# Designing an antibody Fv against ribosome hibernation promoting factor

A phenylalanine on a helix, flanked by acidic residues, marks this site on the bacterial ribosome hibernation promoting factor. Every structure and every effect on binding described here comes from computation, with no experiment behind it.

Target sequence: MKINFSFRHMDSSEAIKNHVSAKLQRLERFEDQEMAIDTTFSVVKFQKTAEFRVSGANGTFLQTETREDLFEAIDVAIDKLDRQLSRAKAKRKHHKGNQAATPHEIG

Starting Fv: VH: QVQLVQSGAEVKKPGASVKVSCKGSGYTSREAVIHWVRQAPGQRLEWIGEIFLYNGVTKYNQKFKGRVTLTVDISASTAYMELSSLRSEDTAVYYCARQDIISNNTIWGQGTLVTVSS VL: DVVMTQSPLSLPVTPGEPASISCRSSQSLLNSDGNNKLNWYLQKPGQSPQLLIYGASNRASGVPDRFSGSGSGTDFTLKISRVEAEDVGVYYCMQSLQIPHTFGQGTKVEIK

Co-folded model of the target and the binder:
Amino acid sequence: MKINFSFRHMDSSEAIKNHVSAKLQRLERFEDQEMAIDTTFSVVKFQKTAEFRVSGANGTFLQTETREDLFEAIDVAIDKLDRQLSRAKAKRKHHKGNQAATPHEIG
Amino acid sequence: QVQLVQSGAEVKKPGASVKVSCKGSGYTSREAVIHWVRQAPGQRLEWIGEIFLYNGVTKYNQKFKGRVTLTVDISASTAYMELSSLRSEDTAVYYCARQDIISNNTIWGQGTLVTVSS
Amino acid sequence: DVVMTQSPLSLPVTPGEPASISCRSSQSLLNSDGNNKLNWYLQKPGQSPQLLIYGASNRASGVPDRFSGSGSGTDFTLKISRVEAEDVGVYYCMQSLQIPHTFGQGTKVEIK
């Protein structure tokens, strides 16, 4: 699993990278090819945004959260991303050879 | 504004432990790291370790080989450093510093002298 | 551990004159994100250290613009364009790329 980090209007942070990398490890259970995760963090005044984009063989999945606490935004976004991927995987296994879900469109 | 106030000077015998406190007026943002640094007489600054306020994750200087424990009590706005199995070479002024990881703004405590003598 | 070496170790200055302090690391401090993990601190007599420069060249909040940092990789410089009486103390460079974070020996700046 490849994780890319982008920081906008803020310096890069090893604390952020370490926290995100640890939280994303559980998403390896959805990997059926080399999965890529693009992470973007930004600050505008008191609003901190964490954005996660998963790209792979099964489509593109996006979660974005904004909080006054960036680490809360990260945790919520990753939890929602995990649920999004879980639902998509369950649909693919349930609907073999019939109808595929469109995971990258889940908001 | 955040102010860091450390506990008072301590005199200890070799083999004892010391626990230094570092109180802020507000750890309202958990987007910060508390660093601990010491300075023995006439020596350079030495980094001991750090604790991330959001999740309590610690990192330590291996030199201390598990003799140091960093903790934080968020509700009391207080960080702690405990150093065990004290030796005379642990005699130093111990500092805490709160670094905001977003702005890099850093506030230091006033220092705590720990003297280890027989 | 990354070894940090400062020069000079003692720097007597006349108020109003420039000062320059060198810091060299035993290995590159350039992170994969393009940032140099090098900070400068000032410890005034009887006081706690205070951050002056982070990321080799960024002034910390409230630090006067007479302080500037430069350099990359293994060689770094702190400059004070015009030294004031309040600038006396010991200056330290520190690397934060690797655990443990390590400091230079310090450069004592004093009025001659």

The prefixes H: and L: mark the binder's heavy and light chains, and residues without a prefix, such as that phenylalanine, Phe71, belong to the target. Numbering runs sequentially along each chain and follows no antibody scheme. Each variant is made from, and compared with, the baseline, the best design so far.

## Heavy-chain loops around Phe71

What does H:p.Glu31Asn do? The CDR-H1 glutamate forms a salt bridge with Lys48, hydrogen-bonds to the Leu70 backbone, and lies against Phe71 and the like-charged Asp69.

Result: The substitution is predicted to impair binding. The variant cannot be placed reliably, but losing the attraction to Lys48 may outweigh any relief from repulsion by Asp69.

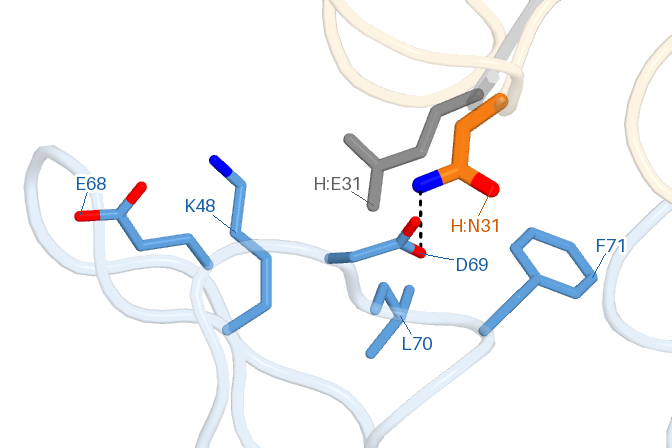
H:p.Glu31Asn near Lys48, Asp69, Leu70 and Phe71, with the old side chain gray, the new one orange and target residues blue. Dashes in these pictures mark polar contacts in a single prediction; the text goes by what most predictions agree on, which may be fewer bonds.

How does H:p.Ile101Val fare, shortening a CDR-H3 side chain that rests on Ala15 and Phe71?

Result: It comes out far ahead in the prediction and becomes the baseline. Valine keeps those contacts and adds Ile16, while H:Tyr54 gains contact with Glu72. The smaller branched side chain probably lets the surfaces settle closer together.

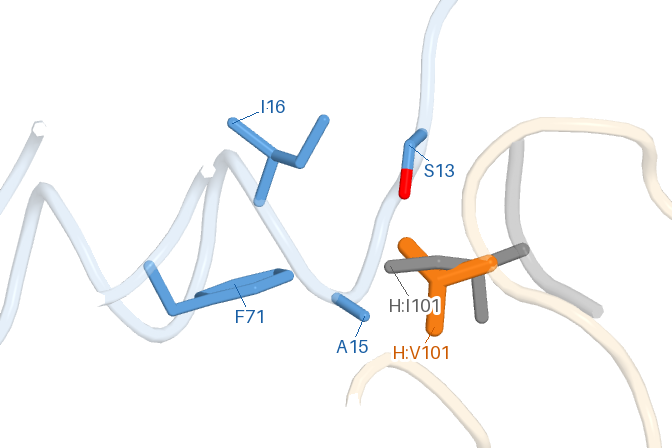
H:p.Ile101Val among Ser13, Ala15, Ile16 and Phe71.

In CDR-H2, H:Phe52 leans on Phe71. What follows from H:p.Phe52Ile?

Result: Affinity is expected to fall sharply. No trustworthy model of the complex emerges, though a branched aliphatic group may be a poor replacement for a flat ring against Phe71.

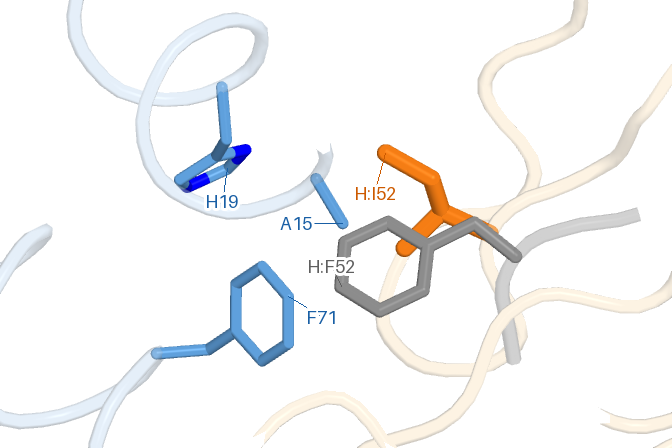
H:p.Phe52Ile beside Ala15, His19 and Phe71.

What about H:p.Arg30Tyr, where the baseline's arginine only grazes Asp69 and Glu72?

Result: This variant comes out behind in the prediction. Tyrosine finds no lasting partner, and H:Tyr54 loses contact with Glu72. A positive charge may suit this acidic patch even without close contact.

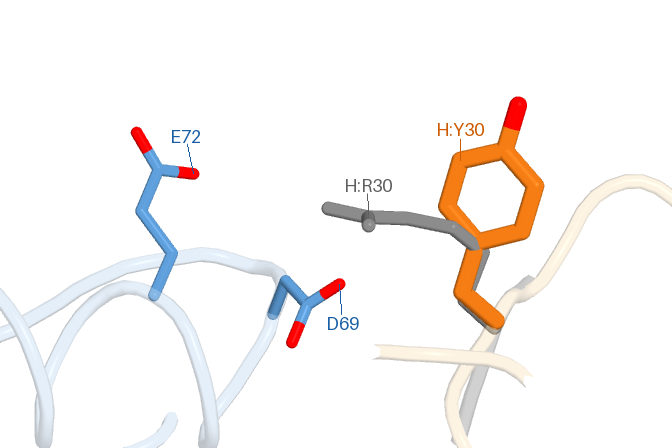
H:p.Arg30Tyr near Asp69 and Glu72.

What happens with H:p.Tyr54Met/H:p.Val101Leu? The tyrosine lies against His19, Asp69, Phe71, Glu72 and Asp75, hydrogen-bonding to Asp75 and the backbone of Phe71 and Glu72. The valine touches Ala15, Ile16 and Phe71.

Result: The pair is predicted to be very harmful, and its placement on the target is uncertain. Methionine lacks the ring and hydroxyl, and leucine may crowd the valine's niche, but their effects cannot be separated.

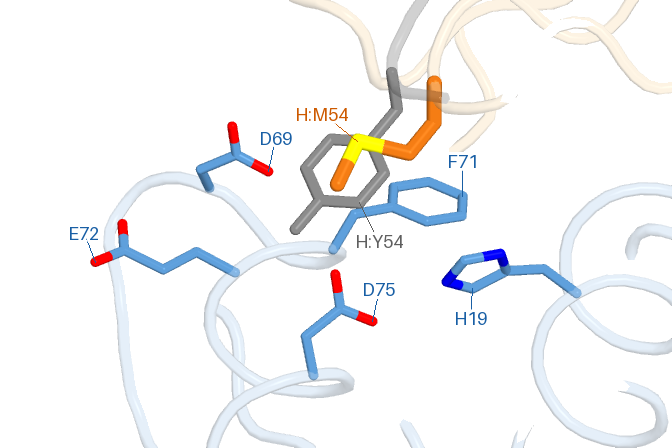
H:p.Tyr54Met with His19, Asp69, Phe71, Glu72 and Asp75.

And H:p.Arg30Tyr/H:p.Tyr54His, which replaces that same tyrosine along with the arginine skirting Asp69 and Glu72?

Result: Together they are expected to reduce affinity greatly, and no dependable bound structure is obtained. The predicted loss exceeds that of H:p.Arg30Tyr alone, suggesting that histidine adds harm, perhaps because it is too short to reproduce the tyrosine's hydrogen bonds.

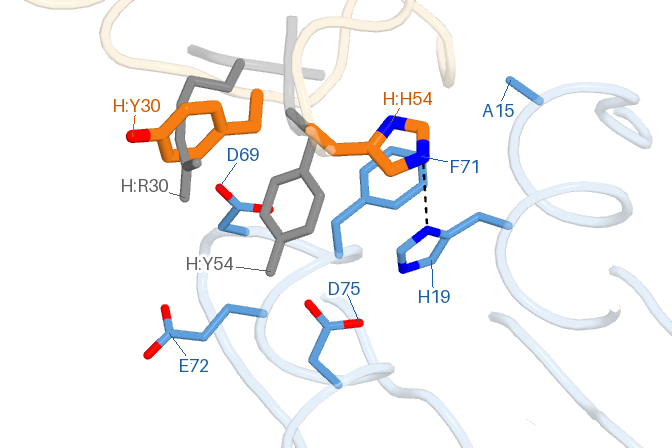
H:p.Arg30Tyr/H:p.Tyr54His around His19, Asp69, Phe71, Glu72 and Asp75.

How does the site take H:p.Phe52Trp, which enlarges the ring resting on Phe71?

Result: Binding is predicted to be severely impaired. Tryptophan makes no stable target contact, and H:Tyr54 loses its contact with Asp69 and its hydrogen bonds to the target backbone. Since isoleucine also fares poorly, position 52 seems to need both the shape and the size of phenylalanine.

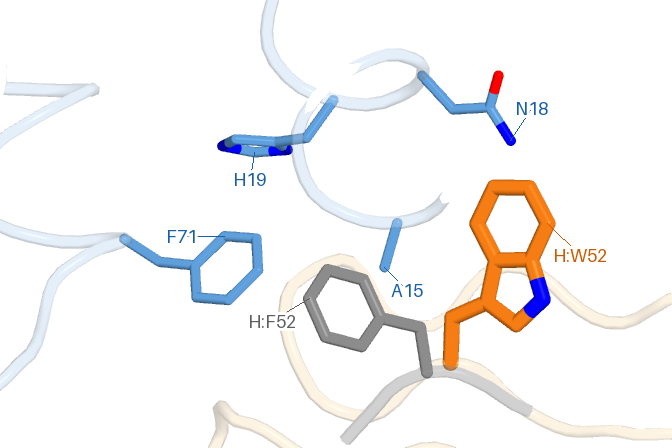
H:p.Phe52Trp beside Ala15, Asn18, His19 and Phe71.

## The target stretch from Asp11 to His19

What comes of H:p.Arg30Gly/L:p.Asp33Asn? The arginine brushes Asp69 and Glu72. The CDR-L1 aspartate hydrogen-bonds to Ser12 and forms a salt bridge with Lys17, close to the like-charged Glu14.

Result: The prediction puts this variant far behind. Glycine only skims Asp69 and Phe71, asparagine makes faint contact with Phe5, Phe7 and Lys17, and H:Tyr54 loses its hold on Asp69 and Glu72. Each substitution removes a charge complementary to the target, so either or both could be responsible.

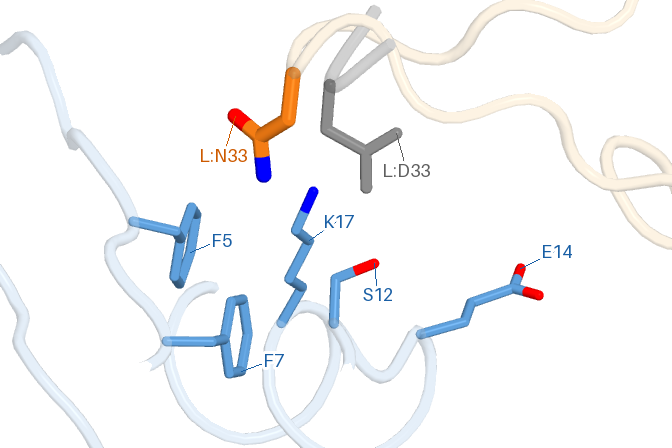
L:p.Asp33Asn with Phe5, Phe7, Ser12, Glu14 and Lys17.

H:Asn55 in CDR-H2 hydrogen-bonds to His19. What is the effect of H:p.Asn55Leu?

Result: It is predicted to impair binding strongly. The bound arrangement is unclear, but leucine's side chain cannot hydrogen-bond, and its nonpolar bulk may fit badly beside His19.

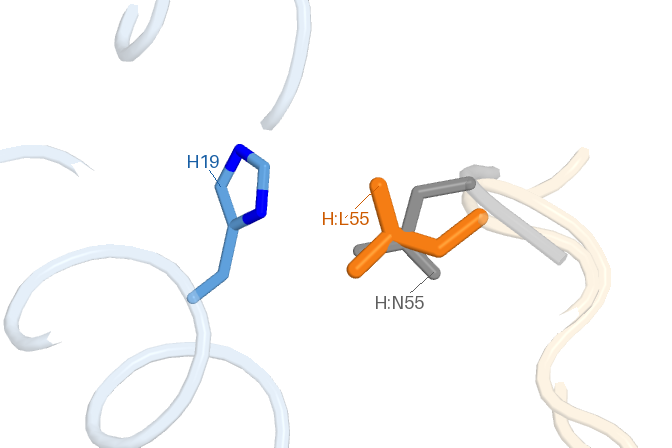
H:p.Asn55Leu next to His19.

What if H:p.Asn55Ser replaces that same partner of His19?

Result: Serine is predicted to be helpful and joins the baseline. It hardly reaches His19, but H:Phe52 now meets that residue and L:Tyr54 meets Asp11, while H:Tyr54 gives up its bond to the Glu72 backbone. The asparagine's hydrogen bond thus appears dispensable, and a small polar residue may leave its neighbors room that leucine does not.

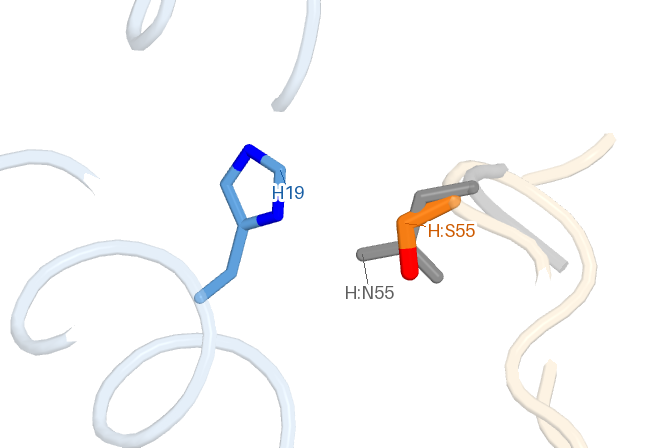
H:p.Asn55Ser next to His19.

How does H:p.Val101Thr compare, putting a hydroxyl on the side chain that contacts Ala15, Ile16 and Phe71?

Result: The substitution is expected to reduce affinity. Threonine keeps Ala15 and Phe71 and bonds to Ser13 through its backbone, and H:Glu31 settles against Lys48, but the Ile16 contact disappears. With the shape almost unchanged, the likely cost is a polar group in nonpolar surroundings.

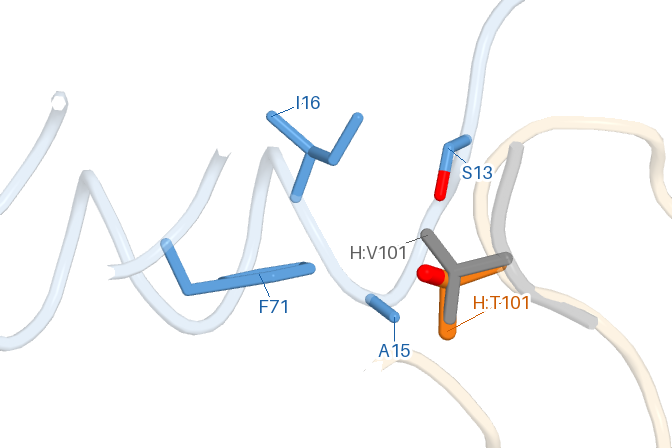
H:p.Val101Thr among Ser13, Ala15, Ile16 and Phe71.

In CDR-L1, L:Lys37 lies against Glu14 and forms a salt bridge with it. Where does L:p.Lys37Leu rank?

Result: It comes out ahead in the prediction and is carried forward. Leucine still touches Glu14, and H:Glu31 gains close contact with Lys48. Packing may matter more than charge here, since the cost of shedding water can cancel much of a salt bridge's benefit.

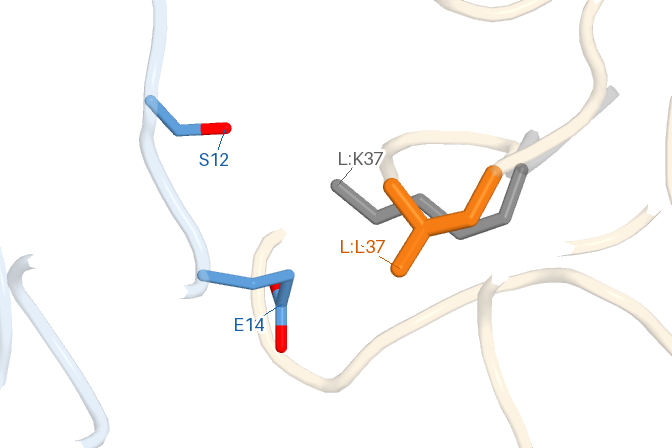
L:p.Lys37Leu near Ser12 and Glu14.

What does H:p.Val33Ile/H:p.Asn104Lys change, given that the valine only just reaches Ala15 and the asparagine only just reaches Asp11?

Result: The pair is predicted to improve binding, and both substitutions enter the baseline. Isoleucine remains marginal at Ala15, while lysine hydrogen-bonds to the Ser12 backbone. H:Val101 loses Ile16 but bonds to Ser13 through its backbone, and H:Ile102 meets Lys48. CDR-H3 may be better seated, although neither substitution can take the credit alone.

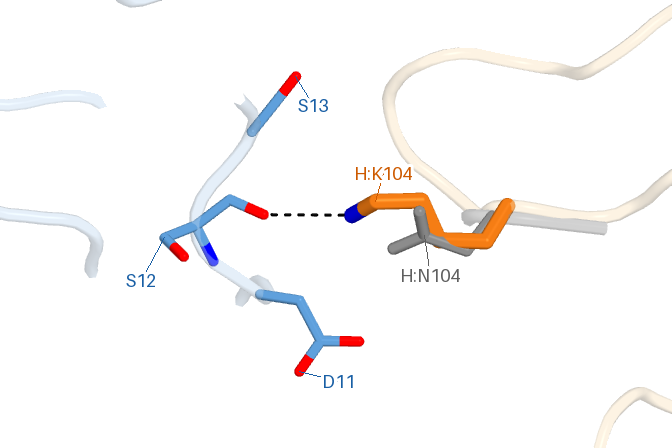
H:p.Asn104Lys beside Asp11, Ser12 and Ser13.

## Charges at Lys48, Asp69 and Asp75

How does H:p.Glu31Asp/H:p.Gln99Lys do? The glutamate pairs with Lys48, touches Asp69 and Phe71, and bonds to the Leu70 backbone. The glutamine has no consistent target contact.

Result: This combination is predicted to be harmful. Aspartate bonds to the backbone of Leu70 and Phe71 but loses Lys48, and the new lysine finds no regular partner. H:Arg30 gains a salt bridge and a backbone hydrogen bond with Asp69, whereas H:Tyr54 loses His19, Asp69 and its bond to the Phe71 backbone. The shorter acid may pull the loops out of register, though the lysine could also contribute.

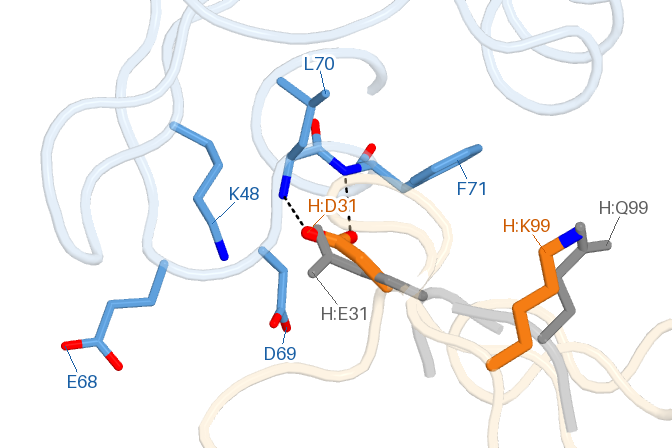
H:p.Glu31Asp/H:p.Gln99Lys with Lys48, Asp69, Leu70 and Phe71.

What is the outcome of H:p.Tyr54Arg? The tyrosine spans His19, Asp69, Phe71, Glu72 and Asp75, bonding to Asp75 and the Phe71 backbone.

Result: A large reduction in affinity is expected. Arginine forms salt bridges with Asp69 and Asp75 but packs only against Phe71. H:Arg30 also loses a salt bridge with Glu72, and H:Glu31 its packing against Lys48. Matching charges apparently cannot replace the broad fit of the ring and its hydroxyl.

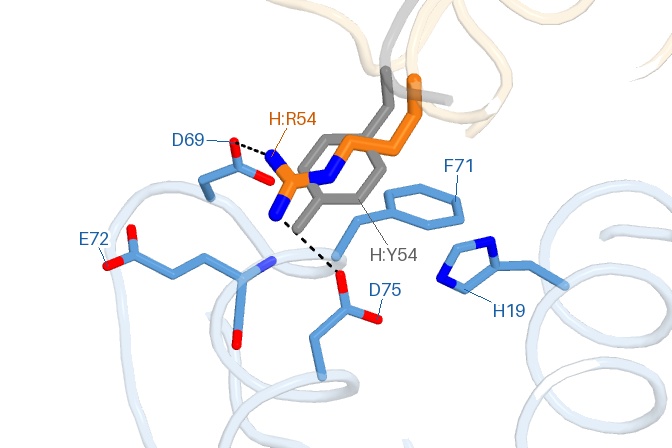
H:p.Tyr54Arg with His19, Asp69, Phe71, Glu72 and Asp75.

## The whole interface

The best design carries H:p.Val33Ile/H:p.Asn55Ser/H:p.Ile101Val/H:p.Asn104Lys/L:p.Lys37Leu. It comes out far ahead of the start in the prediction, with a confidently modelled interface.

Final Fv: VH: QVQLVQSGAEVKKPGASVKVSCKGSGYTSREAIIHWVRQAPGQRLEWIGEIFLYSGVTKYNQKFKGRVTLTVDISASTAYMELSSLRSEDTAVYYCARQDVISKNTIWGQGTLVTVSS VL: DVVMTQSPLSLPVTPGEPASISCRSSQSLLNSDGNNLLNWYLQKPGQSPQLLIYGASNRASGVPDRFSGSGSGTDFTLKISRVEAEDVGVYYCMQSLQIPHTFGQGTKVEIK

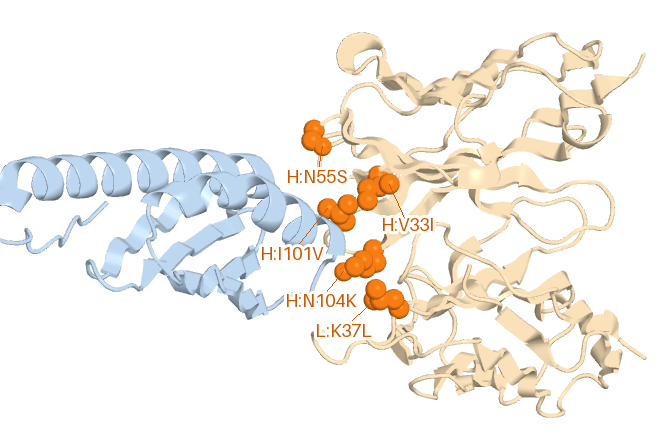
The final complex, with the target pale blue, the binder pale orange and side chains that differ from the start as orange spheres.

What does this target want from a binder? The predictions favor a close fit around Phe71: phenylalanine at H:52, tyrosine at H:54 bonding to Asp75, and small, nonpolar valine at H:101. Beside this core, they favor glutamate at H:31 reaching Lys48, arginine at H:30 facing Asp69 and Glu72, and a small polar serine at H:55.

Along the stretch from Asp11 to Lys17, they favor leucine at L:37 against Glu14. Aspartate at L:33 paired with Lys17, lysine at H:104 by Ser12 and isoleucine at H:33 are supported only by variants with combined substitutions.

The predictions argue against reshaping either CDR-H2 ring, placing a larger or polar side chain at H:101, putting nonpolar bulk at H:55, or removing the charges at H:30 and H:31. They also caution against trading a well-packed side chain for new salt bridges.